# Side-chain changes in a minibinder for an Acinetobacter peptidase C39 protein

The target is a peptidase C39 domain-containing protein from Acinetobacter, and the sequence used may be just one of its domains.

Target sequence: MCSASVQHIPDNIQSSISKLKVGSIESNSSNIAFIIASAITAKYDKQIDLDLITVYLQAQRNQKNFHYSLLDIKKTFENFNISVEAKKNASPFDLLNLSNEILISIDQQDQLFALVGSSQEYVYLIYGIMNRKALICPLKKSLFIQNFTTNKFLILR

The site combines target helix residues, including D51, L52, V55, Y56, Q58, A59, N79 and F80, with loop residues such as I48 and D49. An 83-residue minibinder faces it with helices 3 and 4.

Starting binder: MSKEFKAFKIAFKALLAGGADEAKLKQIVAEAYGPKYAAKILLIVKYLASPASKSNYSEEELKELFKEFEKLVEKVKKMEKQQ

The two are predicted to dock like this:
Amino acid sequence: MCSASVQHIPDNIQSSISKLKVGSIESNSSNIAFIIASAITAKYDKQIDLDLITVYLQAQRNQKNFHYSLLDIKKTFENFNISVEAKKNASPFDLLNLSNEILISIDQQDQLFALVGSSQEYVYLIYGIMNRKALICPLKKSLFIQNFTTNKFLILR
Amino acid sequence: MSKEFKAFKIAFKALLAGGADEAKLKQIVAEAYGPKYAAKILLIVKYLASPASKSNYSEEELKELFKEFEKLVEKVKKMEKQQ
Repeated sequence: MCSASVQHIPDNIQSSISKLKVGSIESNSSNIAFIIASAITAKYDKQIDLDLITVYLQAQRNQKNFHYSLLDIKKTFENFNISVEAKKNASPFDLLNLSNEILISIDQQDQLFALVGSSQEYVYLIYGIMNRKALICPLKKSLFIQNFTTNKFLILR
Repeated sequence: MSKEFKAFKIAFKALLAGGADEAKLKQIVAEAYGPKYAAKILLIVKYLASPASKSNYSEEELKELFKEFEKLVEKVKKMEKQQ
């Protein structure tokens, strides 16, 4: 689904990603913490310590299960005084509007991502971090609009 | 032993046992650290207790956890000052 032909990530998105710090806590939620941090930096130009994101995320679970719900993630944002709007059942028209937002969702492969920016033709999805590099997916807006109508979204406001 | 370590041990052991009254634990943390950060500091204790696979910790193990706890408390204080 991600475009392999996109050679250039827009400078504003690359700049936002470059501000992200690597956390020191080794955990099963480190990708989730990076995704949350990516959304916050993209929306507010604000760098929250990834270790604190991990701590607040894991503090909300009574079990060591690393399958976090969007509600767990919403509560984590609230601990940083960040308001998010939940949305579901987005039409293709709604998805076109959402393509210009900063948001978090779960794809059809049950993988969490943050939409951290867009260009005229693409949205840019962060799926986590590997080898100190962001896992970024350039996705054509037409594919986003077509394939995400069943998703639930957390929209940063 | 410091009041901070005593508060940490009480909150940590209560969370391990389950059925903890979180309002009471928040008060215990607030008595040691002040009320401003107490809720966030309790989240750190909950985090440290969440992966627990055992019900008993040695004093040495608790001291090591307390070192990690204190590092995270300083991160909370730093973040709150930047707001």

All structures and effects on binding here are computed, and none has been checked by experiment. Each design is compared with the template, meaning the best design so far.

## L72R

Q: What happens with L72R, in binder helix 4?

A: The design ranks far worse. Leucine rests against target V55, whereas the arginine version cannot be placed reliably on the target. A long, charged side chain probably suits this nonpolar spot poorly.

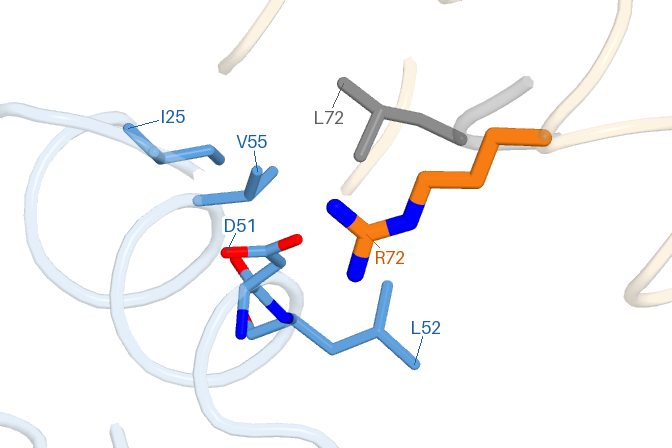
L72R near target I25, D51, L52 and V55, overlaid on the earlier pose, with the old side chain gray, the new one orange and target residues blue. Only one of the repeated predictions is pictured each time, with dashes for its possible hydrogen bonds; only those that persist from model to model count as bonds in the text.

## I44F

Q: How does I44F, in helix 3, fare?

A: Predicted affinity is much lower. Isoleucine only grazes target V55, and phenylalanine leaves the binding arrangement uncertain. Although both are hydrophobic, the rigid ring may need more room than is available.

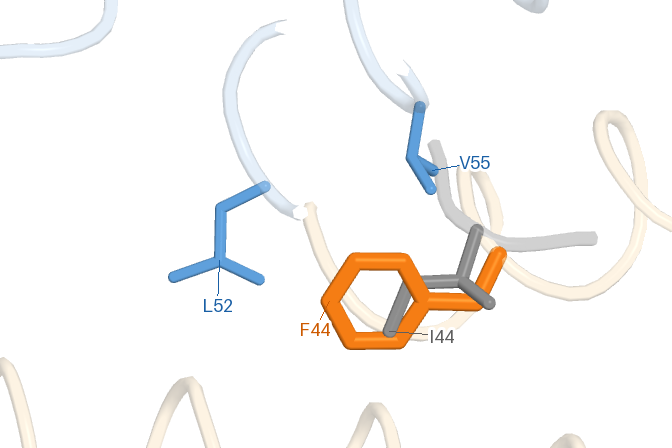
I44F beside target L52 and V55.

## L43N

Q: What does L43N do in helix 3?

A: It scores far below the template. Leucine lies against target Y56, A59 and N79, but asparagine yields no dependable model of the complex. A polar amide is probably a poor substitute against the Y56 ring and A59 methyl group.

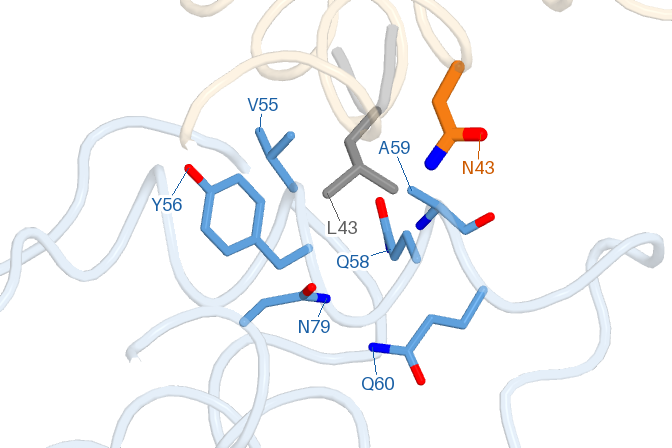
L43N overlaid on the earlier pose, with target V55, Y56, Q58, A59, Q60 and N79.

## M79Y

Q: What follows from M79Y, in helix 4?

A: This design ranks far better and becomes the template. Methionine touches target L52 and F80. Tyrosine keeps both, reaches I48 and hydrogen-bonds to the F80 backbone, so it appears to supply both nonpolar surface and a polar anchor. Elsewhere, binder K40 settles against target N79, binder V76 meets target Y56, and binder Q83 hydrogen-bonds to target K46.

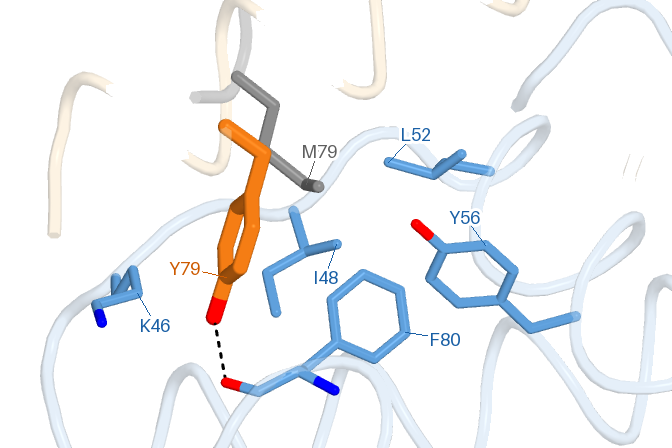
M79Y among target K46, I48, L52, Y56 and F80.

## E80V

Q: What is the effect of E80V, in helix 4?

A: It is expected to reduce affinity sharply. Glutamate only brushes target N79 and N81, yet valine leaves no trustworthy pose. Such light contacts do not explain the loss, though valine's weaker preference for helices could contribute.

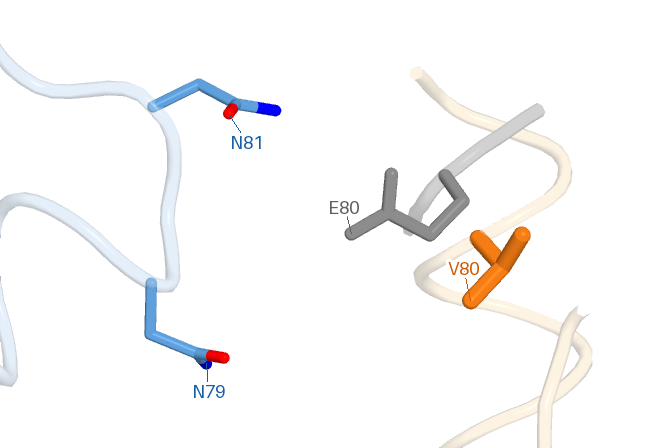
E80V near target N79 and N81.

## S50G

Q: How does S50G, in helix 3, compare?

A: Predicted affinity is higher, and the change joins M79Y in the template. Serine skims target Q58, R61 and Q63, while glycine makes no lasting contact. No new interaction accounts for the gain.

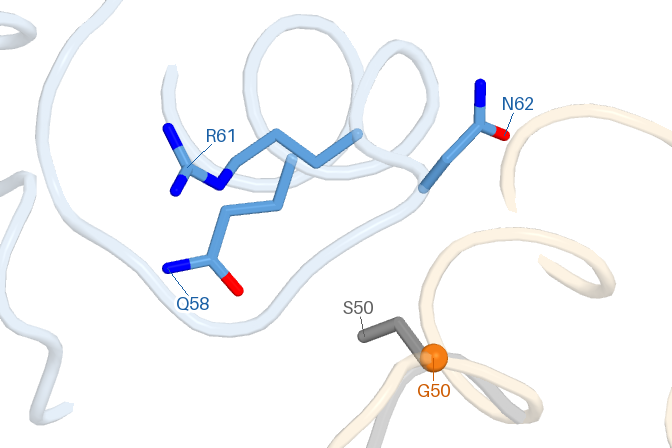
S50G near target Q58, R61 and N62.

## Y79F

Q: Where does Y79F, in helix 4, leave the design?

A: It is far inferior by the score. Removing the hydroxyl removes the hydrogen bond to the target F80 backbone, and the ring leaves I48 to lie against L52, Y56 and F80.

The whole binder shifts. Its Y47 and L72 gain contacts with target D51, but its K40, L43 and K46 lose those with target N79, Y56 and A59, respectively. The hydroxyl may help hold a ring at this position in register.

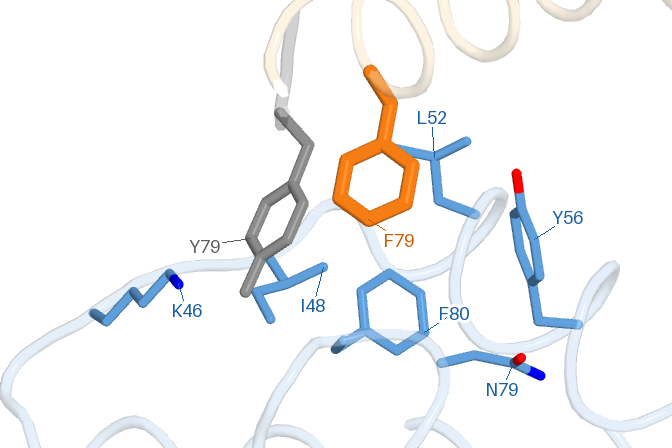
Y79F among target K46, I48, L52, Y56, N79 and F80.

## I44L

Q: What comes of I44L, in helix 3?

A: The design ranks worse. In this template isoleucine sits firmly against target V55, whereas leucine only grazes V55 and Y56. Binder K46 also loses target A59, and binder Y47 loses target I25. Since the two side chains are isomers, branching probably matters here.

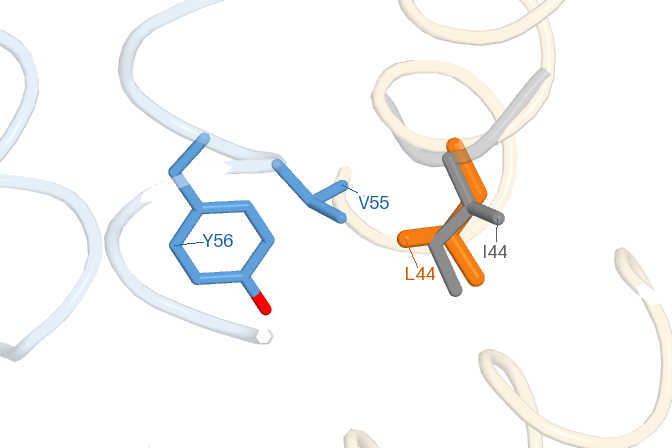
I44L beside target V55 and Y56.

## L72V

Q: How does the binder respond to L72V, in helix 4?

A: Predicted affinity is far lower. The shorter valine meets target D51 instead of V55, and the binder repositions. Binder V76 takes up V55, but helix 3 loses contacts with target N79, Y56 and A59. Together with L72R, this suggests that the position needs both leucine's reach and its nonpolar character.

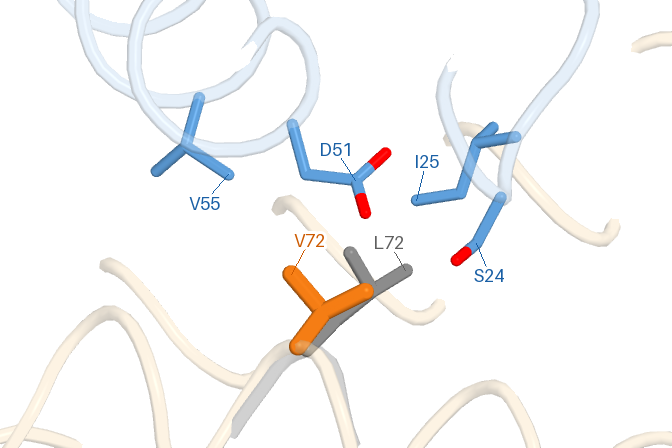
L72V with target S24, I25, D51 and V55, the old binder overlaid on the new pose.

## Y79D

Q: What does Y79D, in helix 4, bring?

A: It scores far below the template. Tyrosine contacts target I48 and F80 and bonds to the F80 backbone, while aspartate gives no reliable placement. A negative charge beside these hydrophobic residues is probably costly.

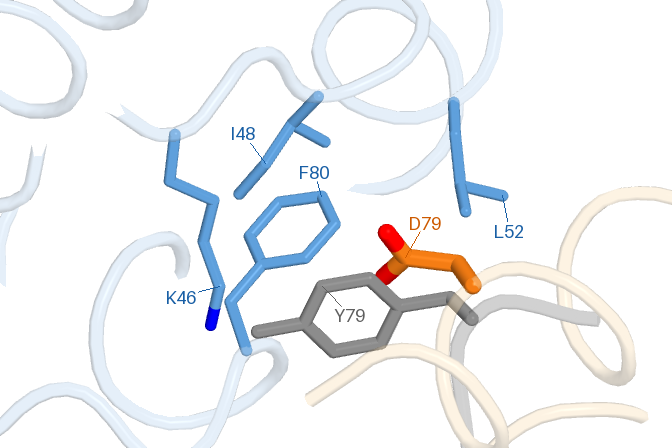
Y79D overlaid on the earlier pose, with target K46, I48, L52 and F80.

## P51N

Q: What happens with P51N, in helix 3?

A: The change is expected to enhance affinity, and the template now carries M79Y/S50G/P51N. Proline leans on target Q63, whereas asparagine hydrogen-bonds to target Q58. Binder K75 gains packing against target D51, although binder Y47 loses target I25. Pairing an amide with glutamine plausibly helps, and removing proline may also relax the helix.

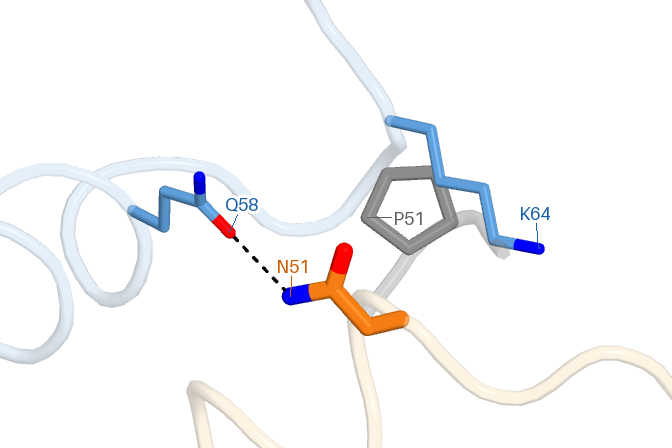
P51N with target Q58 and K64, the old binder overlaid on the new pose.

## G50S

Q: How does G50S, restoring serine in helix 3, fare?

A: It ranks about level, so glycine stays. Glycine barely reaches target Q63 and K64. Serine hydrogen-bonds to the target Q58 backbone, but binder I44 loses its hold on target V55, and these effects may cancel. Glycine's earlier advantage seems to depend on its surroundings, which now include binder N51.

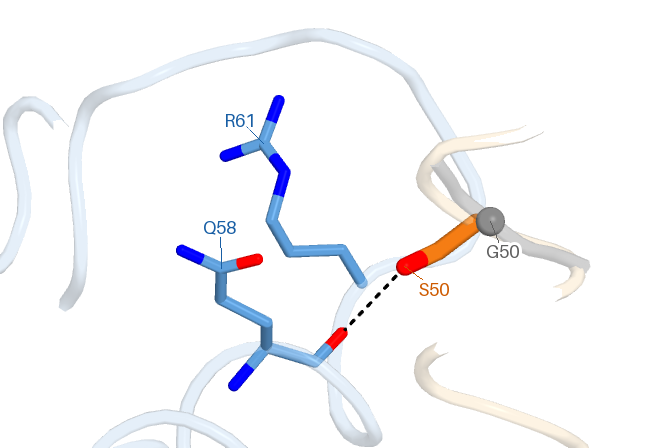
G50S near target Q58 and R61.

## L43A

Q: What is the result of L43A, in helix 3?

A: Predicted affinity is lower. Alanine keeps target Y56 but lacks leucine's reach to A59 and N79. In helix 4, binder K75 loses packing against target D51 and binder V76 loses target Y56. Leucine's bulk may therefore help seat both helices.

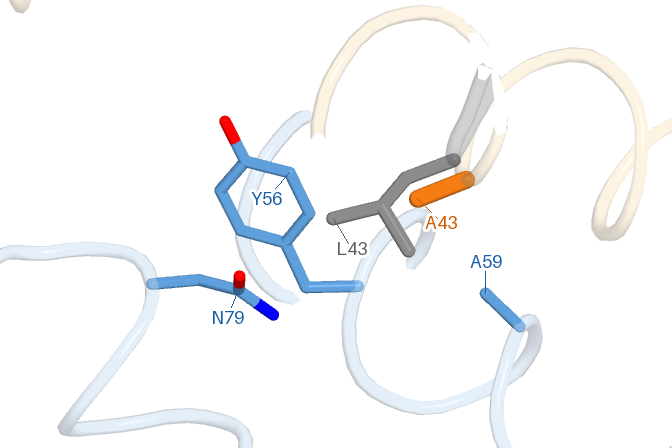
L43A facing target Y56, A59 and N79.

## A52S

Q: What does A52S do in the loop after helix 3?

A: The score is essentially unchanged, and the template keeps alanine. Neither side chain makes sustained contact with the target, so the added hydroxyl probably has little to act on.

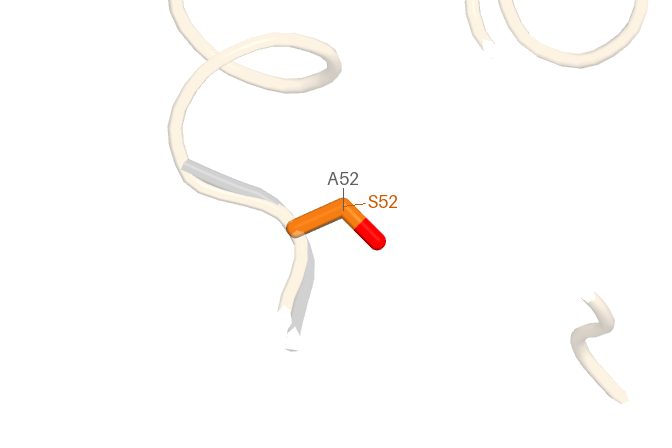
A52S, with no target residue close enough to be drawn.

## L43H

Q: How does L43H, in helix 3, compare?

A: The design ranks far worse. Histidine keeps leucine's contacts with target Y56 and A59 and hydrogen-bonds to target N79, while binder K46 bonds to the A59 backbone. However, binder K75 and V76 lose the same packing as with L43A. Both polar replacements fare worse than alanine, suggesting that extra hydrogen bonds cannot replace a nonpolar fit here.

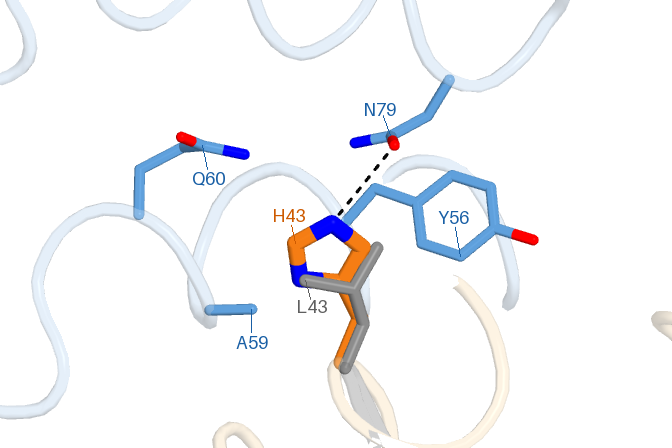
L43H facing target Y56, A59, Q60 and N79.

## Y79S

Q: What follows from Y79S, in helix 4?

A: It scores about the same as the template, which retains tyrosine. Serine only brushes target L52 and F80, giving up tyrosine's packing and backbone hydrogen bond. Binder Q83 gains a hydrogen bond to target N81, while binder I44 loses target V55.

These contacts do not readily explain the tie, but tyrosine's interactions appear dispensable in this template. A small neutral residue may avoid the problems of a charge or an unanchored ring, although those were tried before P51N.

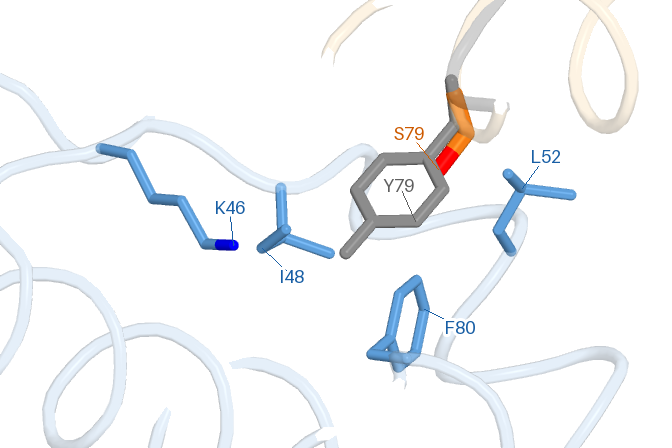
Y79S among target K46, I48, L52 and F80.

## K75L

Q: What is the effect of K75L, in helix 4?

A: It is expected to reduce affinity. Lysine lies along target D49, D51 and L52 and forms salt bridges with both aspartates. Leucine touches only D49 and cannot complement its charge, which probably explains the decline.

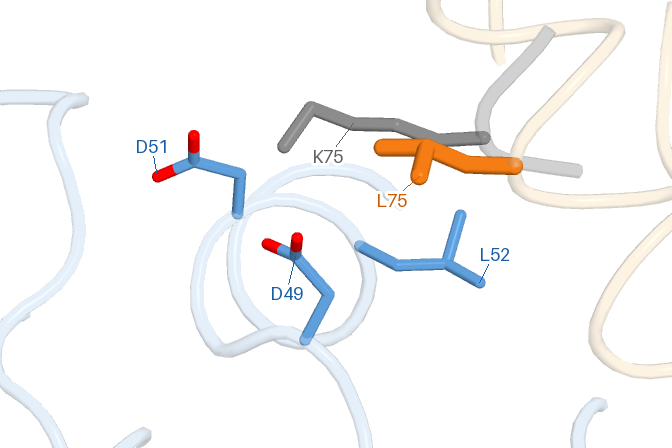
K75L beside target D49, D51 and L52.

## K75A

Q: How does K75A, in helix 4, fare?

A: This design is inferior by the score. Alanine gives up the salt bridges and only grazes target D49 and L52. Binder E80 gains a hydrogen bond to target N81, but binder L43 loses target N79. With neutral replacements of both sizes ranking worse, positive charge is the likely missing feature.

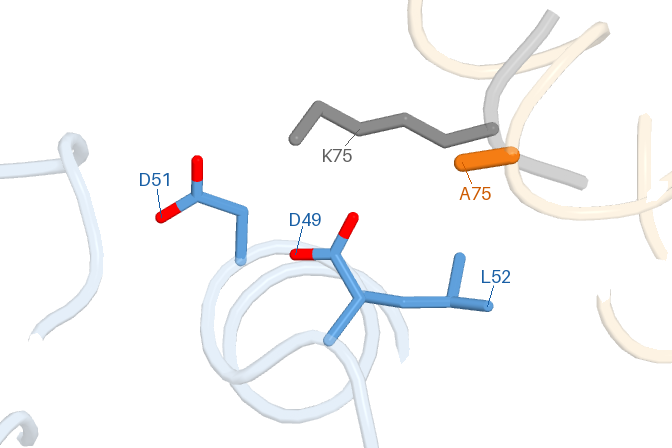
K75A beside target D49, D51 and L52.

## The resulting design

The best design carries M79Y/S50G/P51N. It ranks far better than the starting binder, and its interface is predicted with confidence.

Final binder: MSKEFKAFKIAFKALLAGGADEAKLKQIVAEAYGPKYAAKILLIVKYLAGNASKSNYSEEELKELFKEFEKLVEKVKKYEKQQ

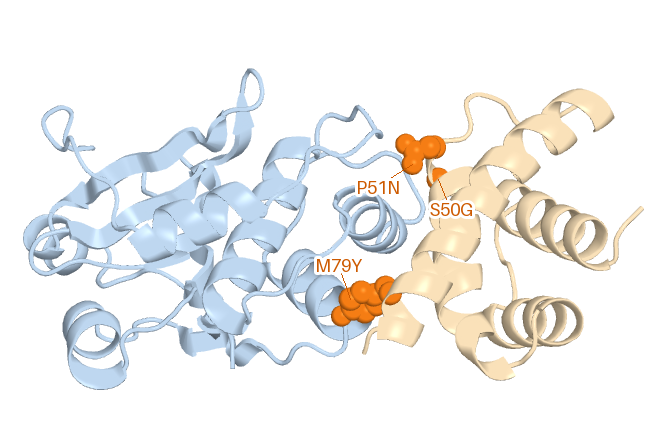
The whole final complex, with the target pale blue, the binder pale orange and side chains that differ from the start as orange spheres.

## What this target wants from a binder

The predictions favor a closely fitted aliphatic core, with binder L43 against target Y56 and A59, and binder I44 and L72 against target V55. Binder K40, K46, Y47 and V76 add surrounding contacts, though they are never varied.

Around that core, the models prefer a positive side chain, binder K75, beside target D49 and D51, and an amide, binder N51, beside target Q58. At binder position 79 they favor tyrosine, which contacts target I48 and F80 and bonds to the F80 backbone, although serine scores similarly. Binder positions 50 and 52 tolerate the small residues tried in the final template.

The predictions argue against polar or shortened side chains at binder positions 43 and 72, leucine or phenylalanine at 44, loss of charge at 75, phenylalanine or aspartate at 79, and valine at 80. A new hydrogen bond is not expected to improve affinity when it comes at the expense of core packing.